Designing an antibody Fv against an ArnR1-like winged helix-turn-helix domain

This site asks a binder to cover greasy side chains while finding partners for the charged and polar groups among them, which are costly to bury alone. It is a mostly helical surface on an ArnR1-like winged helix-turn-helix domain-containing protein from Nitrosotenuis. All structures and outcomes here are computed, with no assay behind them.

Target: MKTLSHIVKTLVDKGPECKTCLARDTNLNYARLAKHIVWLEKKGLVESKIESSKINIVLTKDGKEFASIISDIS

Starting design: VH: QVQLLQSGAELVRPGASVTLSCKASGYIFIIYEIHWVKQTPVRGLDWIGAFFPFTGWKASNQKVKGRAILTADKSSSTAYMELRSLTSEDSAVYYCTREEDLIELDVWGTGTTVTVSS VL: DVLMTQTPLSLPVSLGGQASISCRSSQSLLFSGGNDFLEWYLQKPGQSPKLLIYKASNRASGVPDRFSGSGSGTDFTLKISRVETEDLGVYYCFQSLHDPETFGGGTKLEIK

Here is the predicted structure of the unmutated complex.
Amino acid sequence: MKTLSHIVKTLVDKGPECKTCLARDTNLNYARLAKHIVWLEKKGLVESKIESSKINIVLTKDGKEFASIISDIS
Amino acid sequence: QVQLLQSGAELVRPGASVTLSCKASGYIFIIYEIHWVKQTPVRGLDWIGAFFPFTGWKASNQKVKGRAILTADKSSSTAYMELRSLTSEDSAVYYCTREEDLIELDVWGTGTTVTVSS
Amino acid sequence: DVLMTQTPLSLPVSLGGQASISCRSSQSLLFSGGNDFLEWYLQKPGQSPKLLIYKASNRASGVPDRFSGSGSGTDFTLKISRVETEDLGVYYCFQSLHDPETFGGGTKLEIK
């Protein structure tokens, strides 16, 4: 749960951002981040939004609730 | 003290259904995926499917194709698997297991033996 | 389905000896230049399976350093040095990258 918690907390703190920025801000390599984003999207906790020429990762309503629960663990 | 406690052995007839339970304790149940795994002496371990209690997301192995119904009760921290239209091929030990951080089945249940007799 | 082929099916070993178990997958388990999504589990007689190795080479908590995982892509190996009686049982490899998730056929480690 460490890696998922780190990713979703970063999205809470930073707001929507692209996968490259999110990898930087979480200190994860891109491939490792991308695998977690696939899981989060599949579970309906994040979604991709197109903004200009960028794809941003955005917490859904369920994703924000999930982030709140996970933050109480650490 | 993370634990998954599974229901007791089942003896059932062909064509019937059975519901297996998996009671979780020692962690926040709704934010972890629960997987189900079948074990027979001949084929070893076979993945059946997964359920995510938080959103109700589920997936199942195409080989069980709609016969395995995965659910959970959030208030009791209990996962369920219903197997329908049982045959002798379904005689096995069934495990529930928790996925930690995407890919690690880190805690396994005690197992439930299902015997389908004709 | 991703086929996971373990060799050998049965591996007799002397106490204190070395064991090596191979697992080959029909598709790459390497995700986009990152980690290999390959785990090793041990099921001791009469017990539930237990996680030994995750992401090909990382030992789970409490697993002694005489267990080591290696390999990448489609070829993976579990090595056990100084085999003890507590190490006896069936070893399974498992892939979690491709749907459906699949196990290898198992390798029974037993005393000569």

Binder residues are marked VH or VL, and unmarked residues belong to the target. Numbering is sequential along each chain, not by an antibody scheme. Each candidate is made from, and compared with, the working design, meaning the best so far.

VH E100 hydrogen-bonds to the M1 backbone, and VL F31 rests against A34 and K35. Is binding preserved with VH E100Q and VL F31K together? Prediction: No, it is greatly reduced. VH Q100 only grazes M1, and VL K31 finds no steady partner. A lysine beside K35 may be unwelcome, but either edit could be responsible.

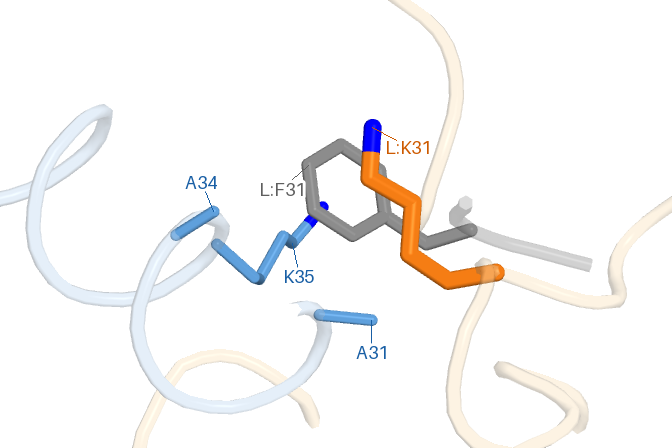
VL F31K near A31, A34 and K35, with the old side chain gray, the new one orange and target residues blue. These views use one predicted model apiece and draw its polar contacts as dashes; a bond that most other predictions lack is treated as absent in the text.

VH F52 nestles among W39, K43, L45 and F66, while VH L102 lies against K35, H36 and W39. Where does VH F52W with VH L102I land? Prediction: Far below the working design. Both new residues keep the same partners, but VH I28 and VH I31 lose I69. Altered shapes may shift the fit, though the edits cannot be separated.

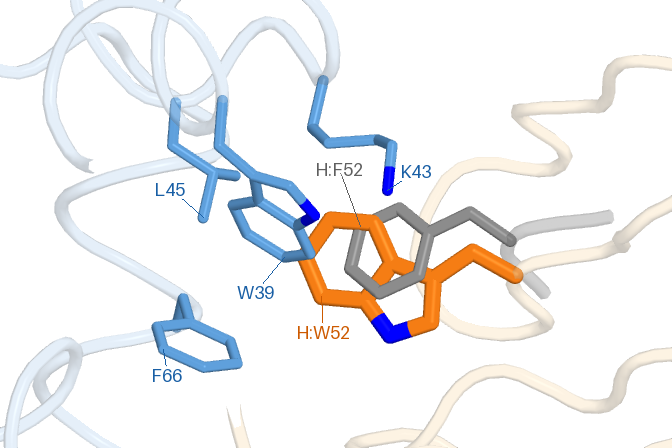
VH F52W with W39, K43, L45 and F66.

VH D101 touches M1 and hydrogen-bonds to the T3 side chain and the backbone of T3 and L4. Is VH D101L a gain, a loss or a wash? Prediction: A loss. Leucine contacts M1, L4 and W39 but makes none of those bonds. Aspartate probably suits the exposed backbone NH groups at the start of this helix.

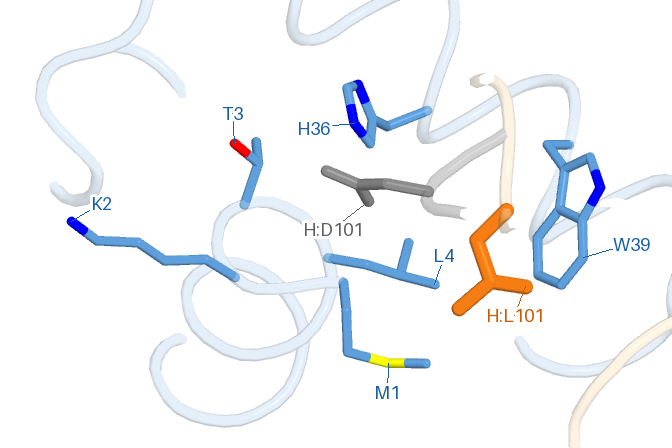
VH D101L with M1 through L4, H36 and W39.

Is VH L102Y, replacing the leucine against K35, H36 and W39, worth pursuing? Prediction: No, it binds far worse. Tyrosine keeps these neighbors and adds a hydrogen bond to the K35 backbone, so the contacts do not explain the drop. The ring may be too bulky.

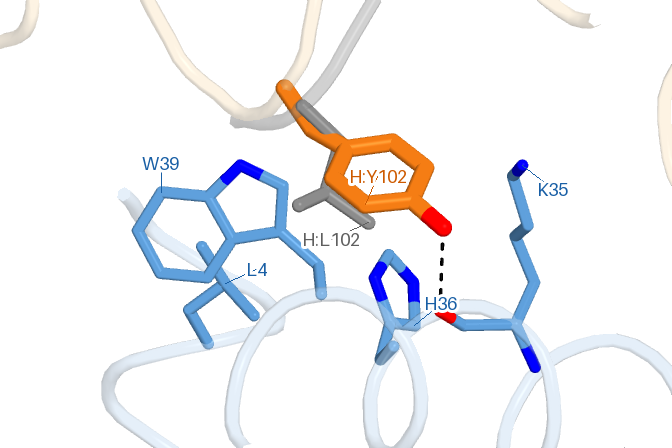
VH L102Y with L4, K35, H36 and W39.

VL L97, in CDR-L3, just brushes K35. Does VL L97F help, hurt or do neither? Prediction: It hurts. Phenylalanine gets no better hold on K35, and VH T55 loses its hydrogen bond to the K43 backbone. The extra bulk may disturb neighboring loops.

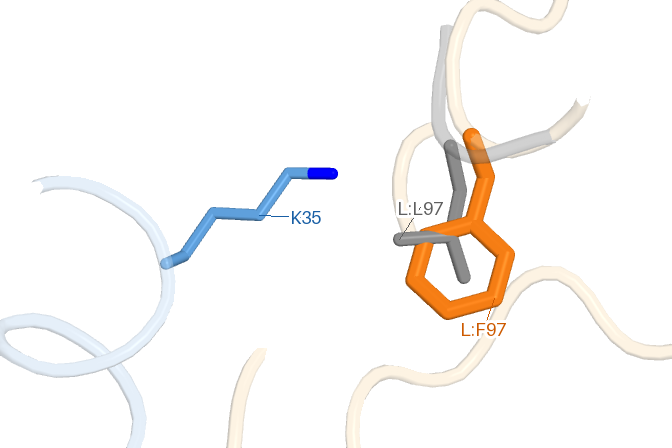
VL L97F beside K35.

VH I28 leans on I69 and I73. Does VH I28T push affinity up or down? Prediction: Neither, it seems. Threonine keeps I73 and gives up I69, while VH D101 gains contacts with K2 and L4. This edge of the hydrophobic patch appears tolerant, and the working design stays unchanged.

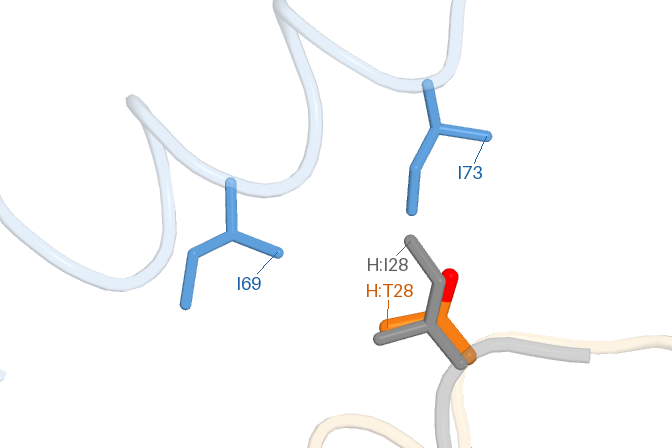
VH I28T with I69 and I73.

VH W57 lies across K42 and K43. Does binding survive VH W57Q? Prediction: It falls sharply. Glutamine still touches K43 and hydrogen-bonds to the backbone of K42 and G44, but VH E33 and VH F52 lose their contacts with W39. The broad ring probably covers the lysines' carbon chains and steadies its neighbors as glutamine cannot.

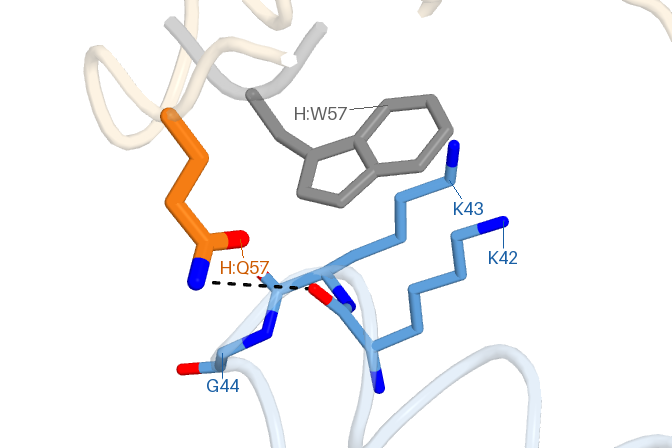
VH W57Q with K42, K43 and G44.

VH T55 touches D62 and bonds to the K43 backbone, and VH D101 holds the target's N-terminus. Where does VH T55Q with VH D101V land? Prediction: Below the working design. VH Q55 keeps the backbone bond but loses D62, and VH V101 only skims L4, H36 and W39. Losing the aspartate's bonds may matter again, though both edits could contribute.

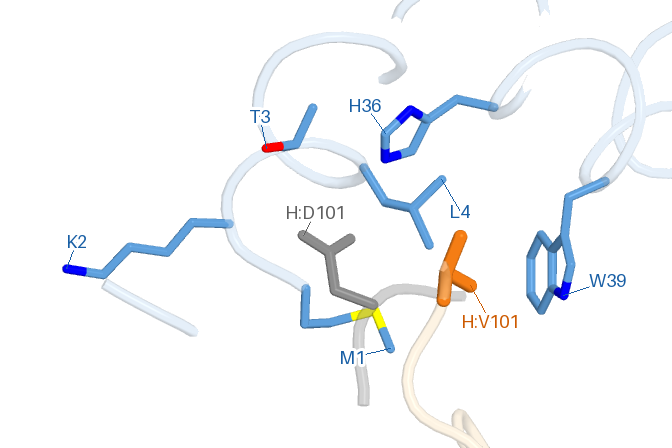
VH D101V with M1 through L4, H36 and W39.

VH E33 hydrogen-bonds to W39 and forms a salt bridge with K43. Is VH E33W a gain, a loss or a wash? Prediction: A large loss. The modelled arrangement is too uncertain for new contacts to be read. Tryptophan removes the charge that pairs with K43 and may also crowd the site.

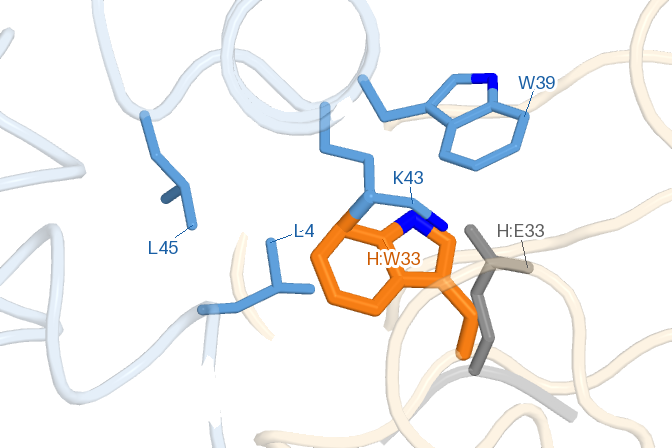
VH E33W with L4, W39, K43 and L45.

VH F54 spreads over L45, D62, E65, F66 and I69. Is VH F54L worth pursuing? Prediction: Not for binding, which is about the same, so the edit is set aside. Leucine retains only E65 and F66, but VH I30 picks up I69, perhaps compensating. Many contacts need not make a residue indispensable.

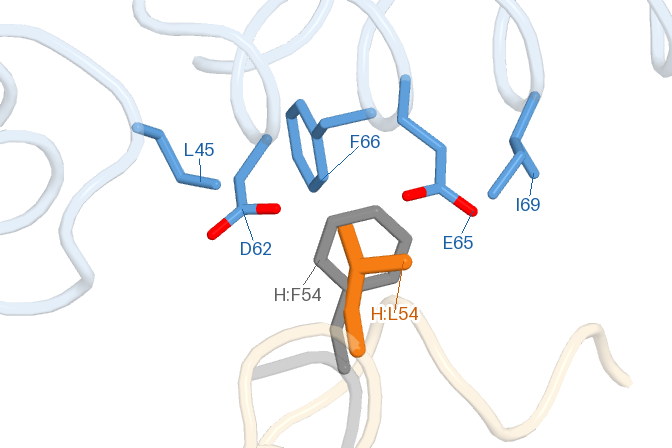
VH F54L with L45, D62, E65, F66 and I69.

VH I31 sits against F66 and I69, whereas VL L30 has no steady target contact. How does VH I31V with VL L30I rate: helpful, harmful or neutral? Prediction: Helpful, and both edits enter the working design. VH V31 also reaches I70, while VL I30 stays off the target. VH D101 adds backbone bonds to M1 and K2, although VL D99 loses its salt bridge with K42. The smaller valine may seat the binder more snugly, but neither edit is tested alone.

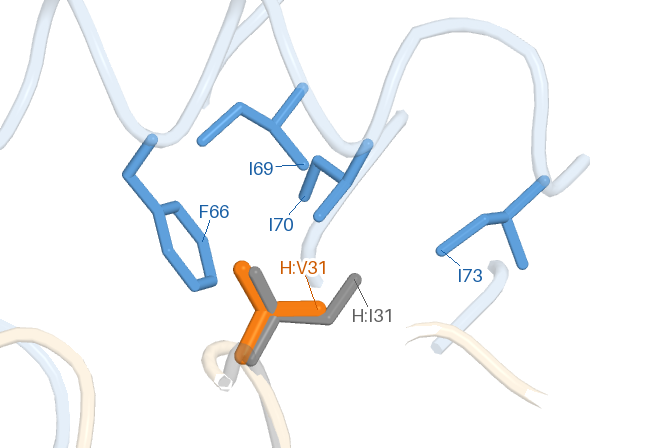
VH I31V with F66, I69, I70 and I73.

VH D101 now bonds along the backbone from M1 to L4, and VL S32 lightly touches A31. Do VH D101T and VL S32T together move affinity up or down? Prediction: Down. VH T101 keeps only a contact with L4, and VL T32 remains marginal. A short, neutral hydroxyl seems a poor substitute for the carboxylate, though the VL edit may share the cost.

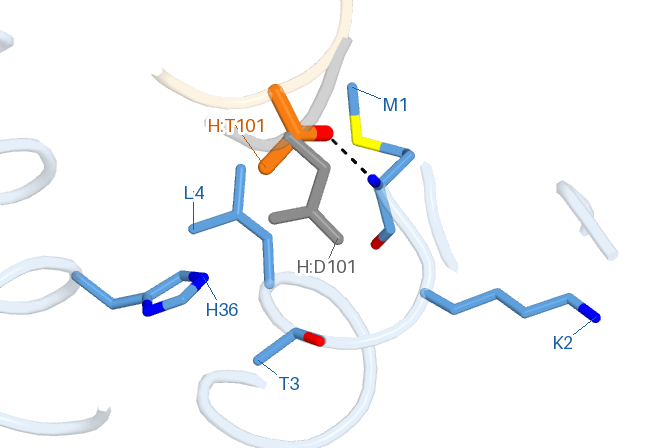
VH D101T with M1 through L4 and H36.

VL F31 now covers A34, K35 and V38. Is binding preserved with VL F31Q? Prediction: No, it is reduced. Glutamine holds only K35, and VH D101 loses its backbone bonds to M1, K2 and T3. This helix face appears to prefer a hydrophobic cover, which also fits the earlier lysine candidate.

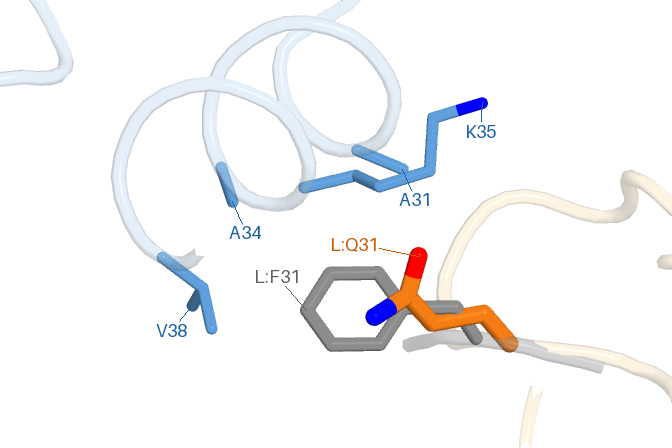
VL F31Q with A31, A34, K35 and V38.

VH L102 still lies against K35, H36 and W39. Where does VH L102F land? Prediction: Far below the working design. Phenylalanine keeps K35 and H36 but loses W39, and neighboring VH D101 loosens its hold on K2 and T3. As with tyrosine, a ring seems to fit poorly.

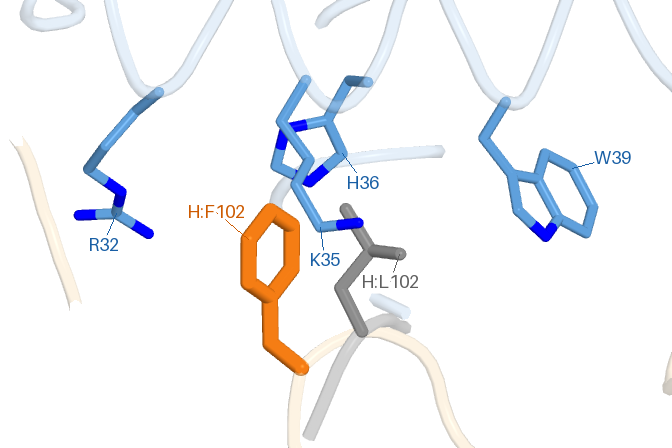
VH L102F with R32, K35, H36 and W39.

Is VH D101Y, replacing the aspartate bonded to the N-terminal backbone, a gain, a loss or a wash? Prediction: A large loss. Tyrosine contacts L4, H36 and W39 and hydrogen-bonds to H36, but the backbone bonds vanish. So do the bonds from VH E33 to W39 and VH E100 to M1, suggesting that its bulk displaces neighbors too.

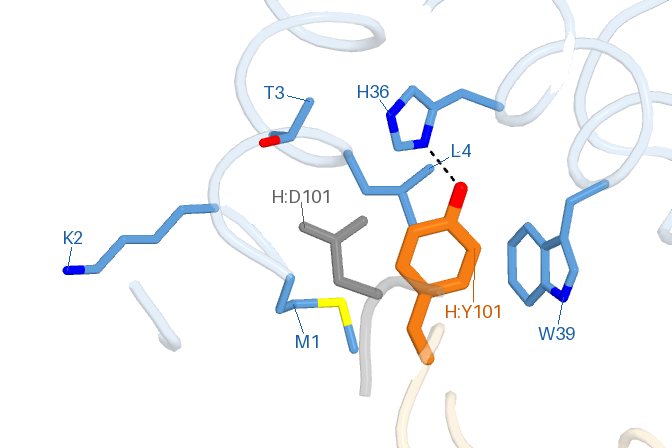
VH D101Y with M1 through L4, H36 and W39.

Is VH L102E, in place of the leucine touching K35, H36 and W39, worth pursuing? Prediction: Yes, it binds better and becomes the working design. Glutamate gives up the K35 and W39 contacts, hydrogen-bonds to T3 and H36, and forms a salt bridge with R32. A flexible acid probably satisfies polar groups that leucine and the rings leave unpaired, outweighing lost backbone bonds at VH T55 and VH D101.

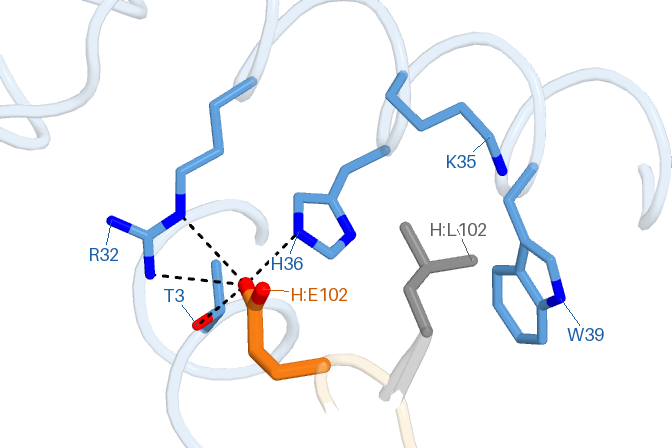
VH L102E with T3, R32, K35, H36 and W39.

The best design overall carries VH I31V, VH L102E and VL L30I. It is predicted to bind far better than the starting design, and its interface is modelled with confidence.

Final design: VH: QVQLLQSGAELVRPGASVTLSCKASGYIFIVYEIHWVKQTPVRGLDWIGAFFPFTGWKASNQKVKGRAILTADKSSSTAYMELRSLTSEDSAVYYCTREEDEIELDVWGTGTTVTVSS VL: DVLMTQTPLSLPVSLGGQASISCRSSQSLIFSGGNDFLEWYLQKPGQSPKLLIYKASNRASGVPDRFSGSGSGTDFTLKISRVETEDLGVYYCFQSLHDPETFGGGTKLEIK

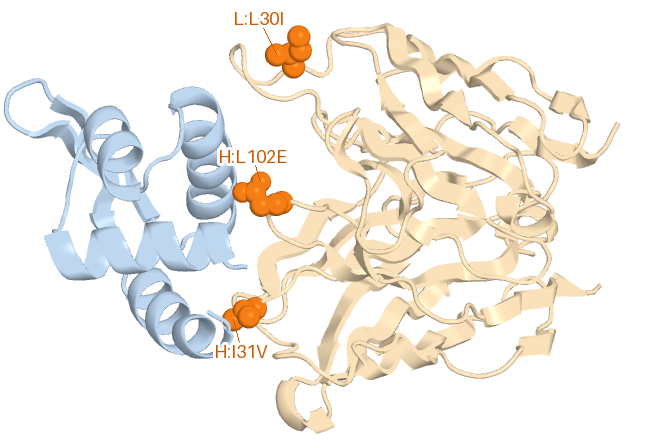
The final complex, with the target pale blue, the binder pale orange and side chains that differ from the start as orange spheres.

For this target, the predictions favor acids facing the N-terminus and nearby basic residues. Aspartate at VH 101 binds the exposed backbone, and glutamate at VH 102 engages T3, H36 and R32. Glutamate at VH 33 pairs with K43 and W39. VH E100 also bonds to M1, though it is never edited alone.

Around these acids, the predictions favor hydrophobic cover: tryptophan at VH 57 over K42 and K43, and phenylalanine at VL 31 over A34, K35 and V38. Phenylalanine at VH 52 and valine at VH 31 meet the patch around F66, though the evidence for each comes from paired edits. VH 28 tolerates threonine, and VH 54 tolerates leucine.

The predictions argue against aromatic rings at VH 33, VH 101, VH 102 and VL 97, against uncharged replacements for VH D101, and against trading the rings at VH 57 and VL 31 for polar side chains.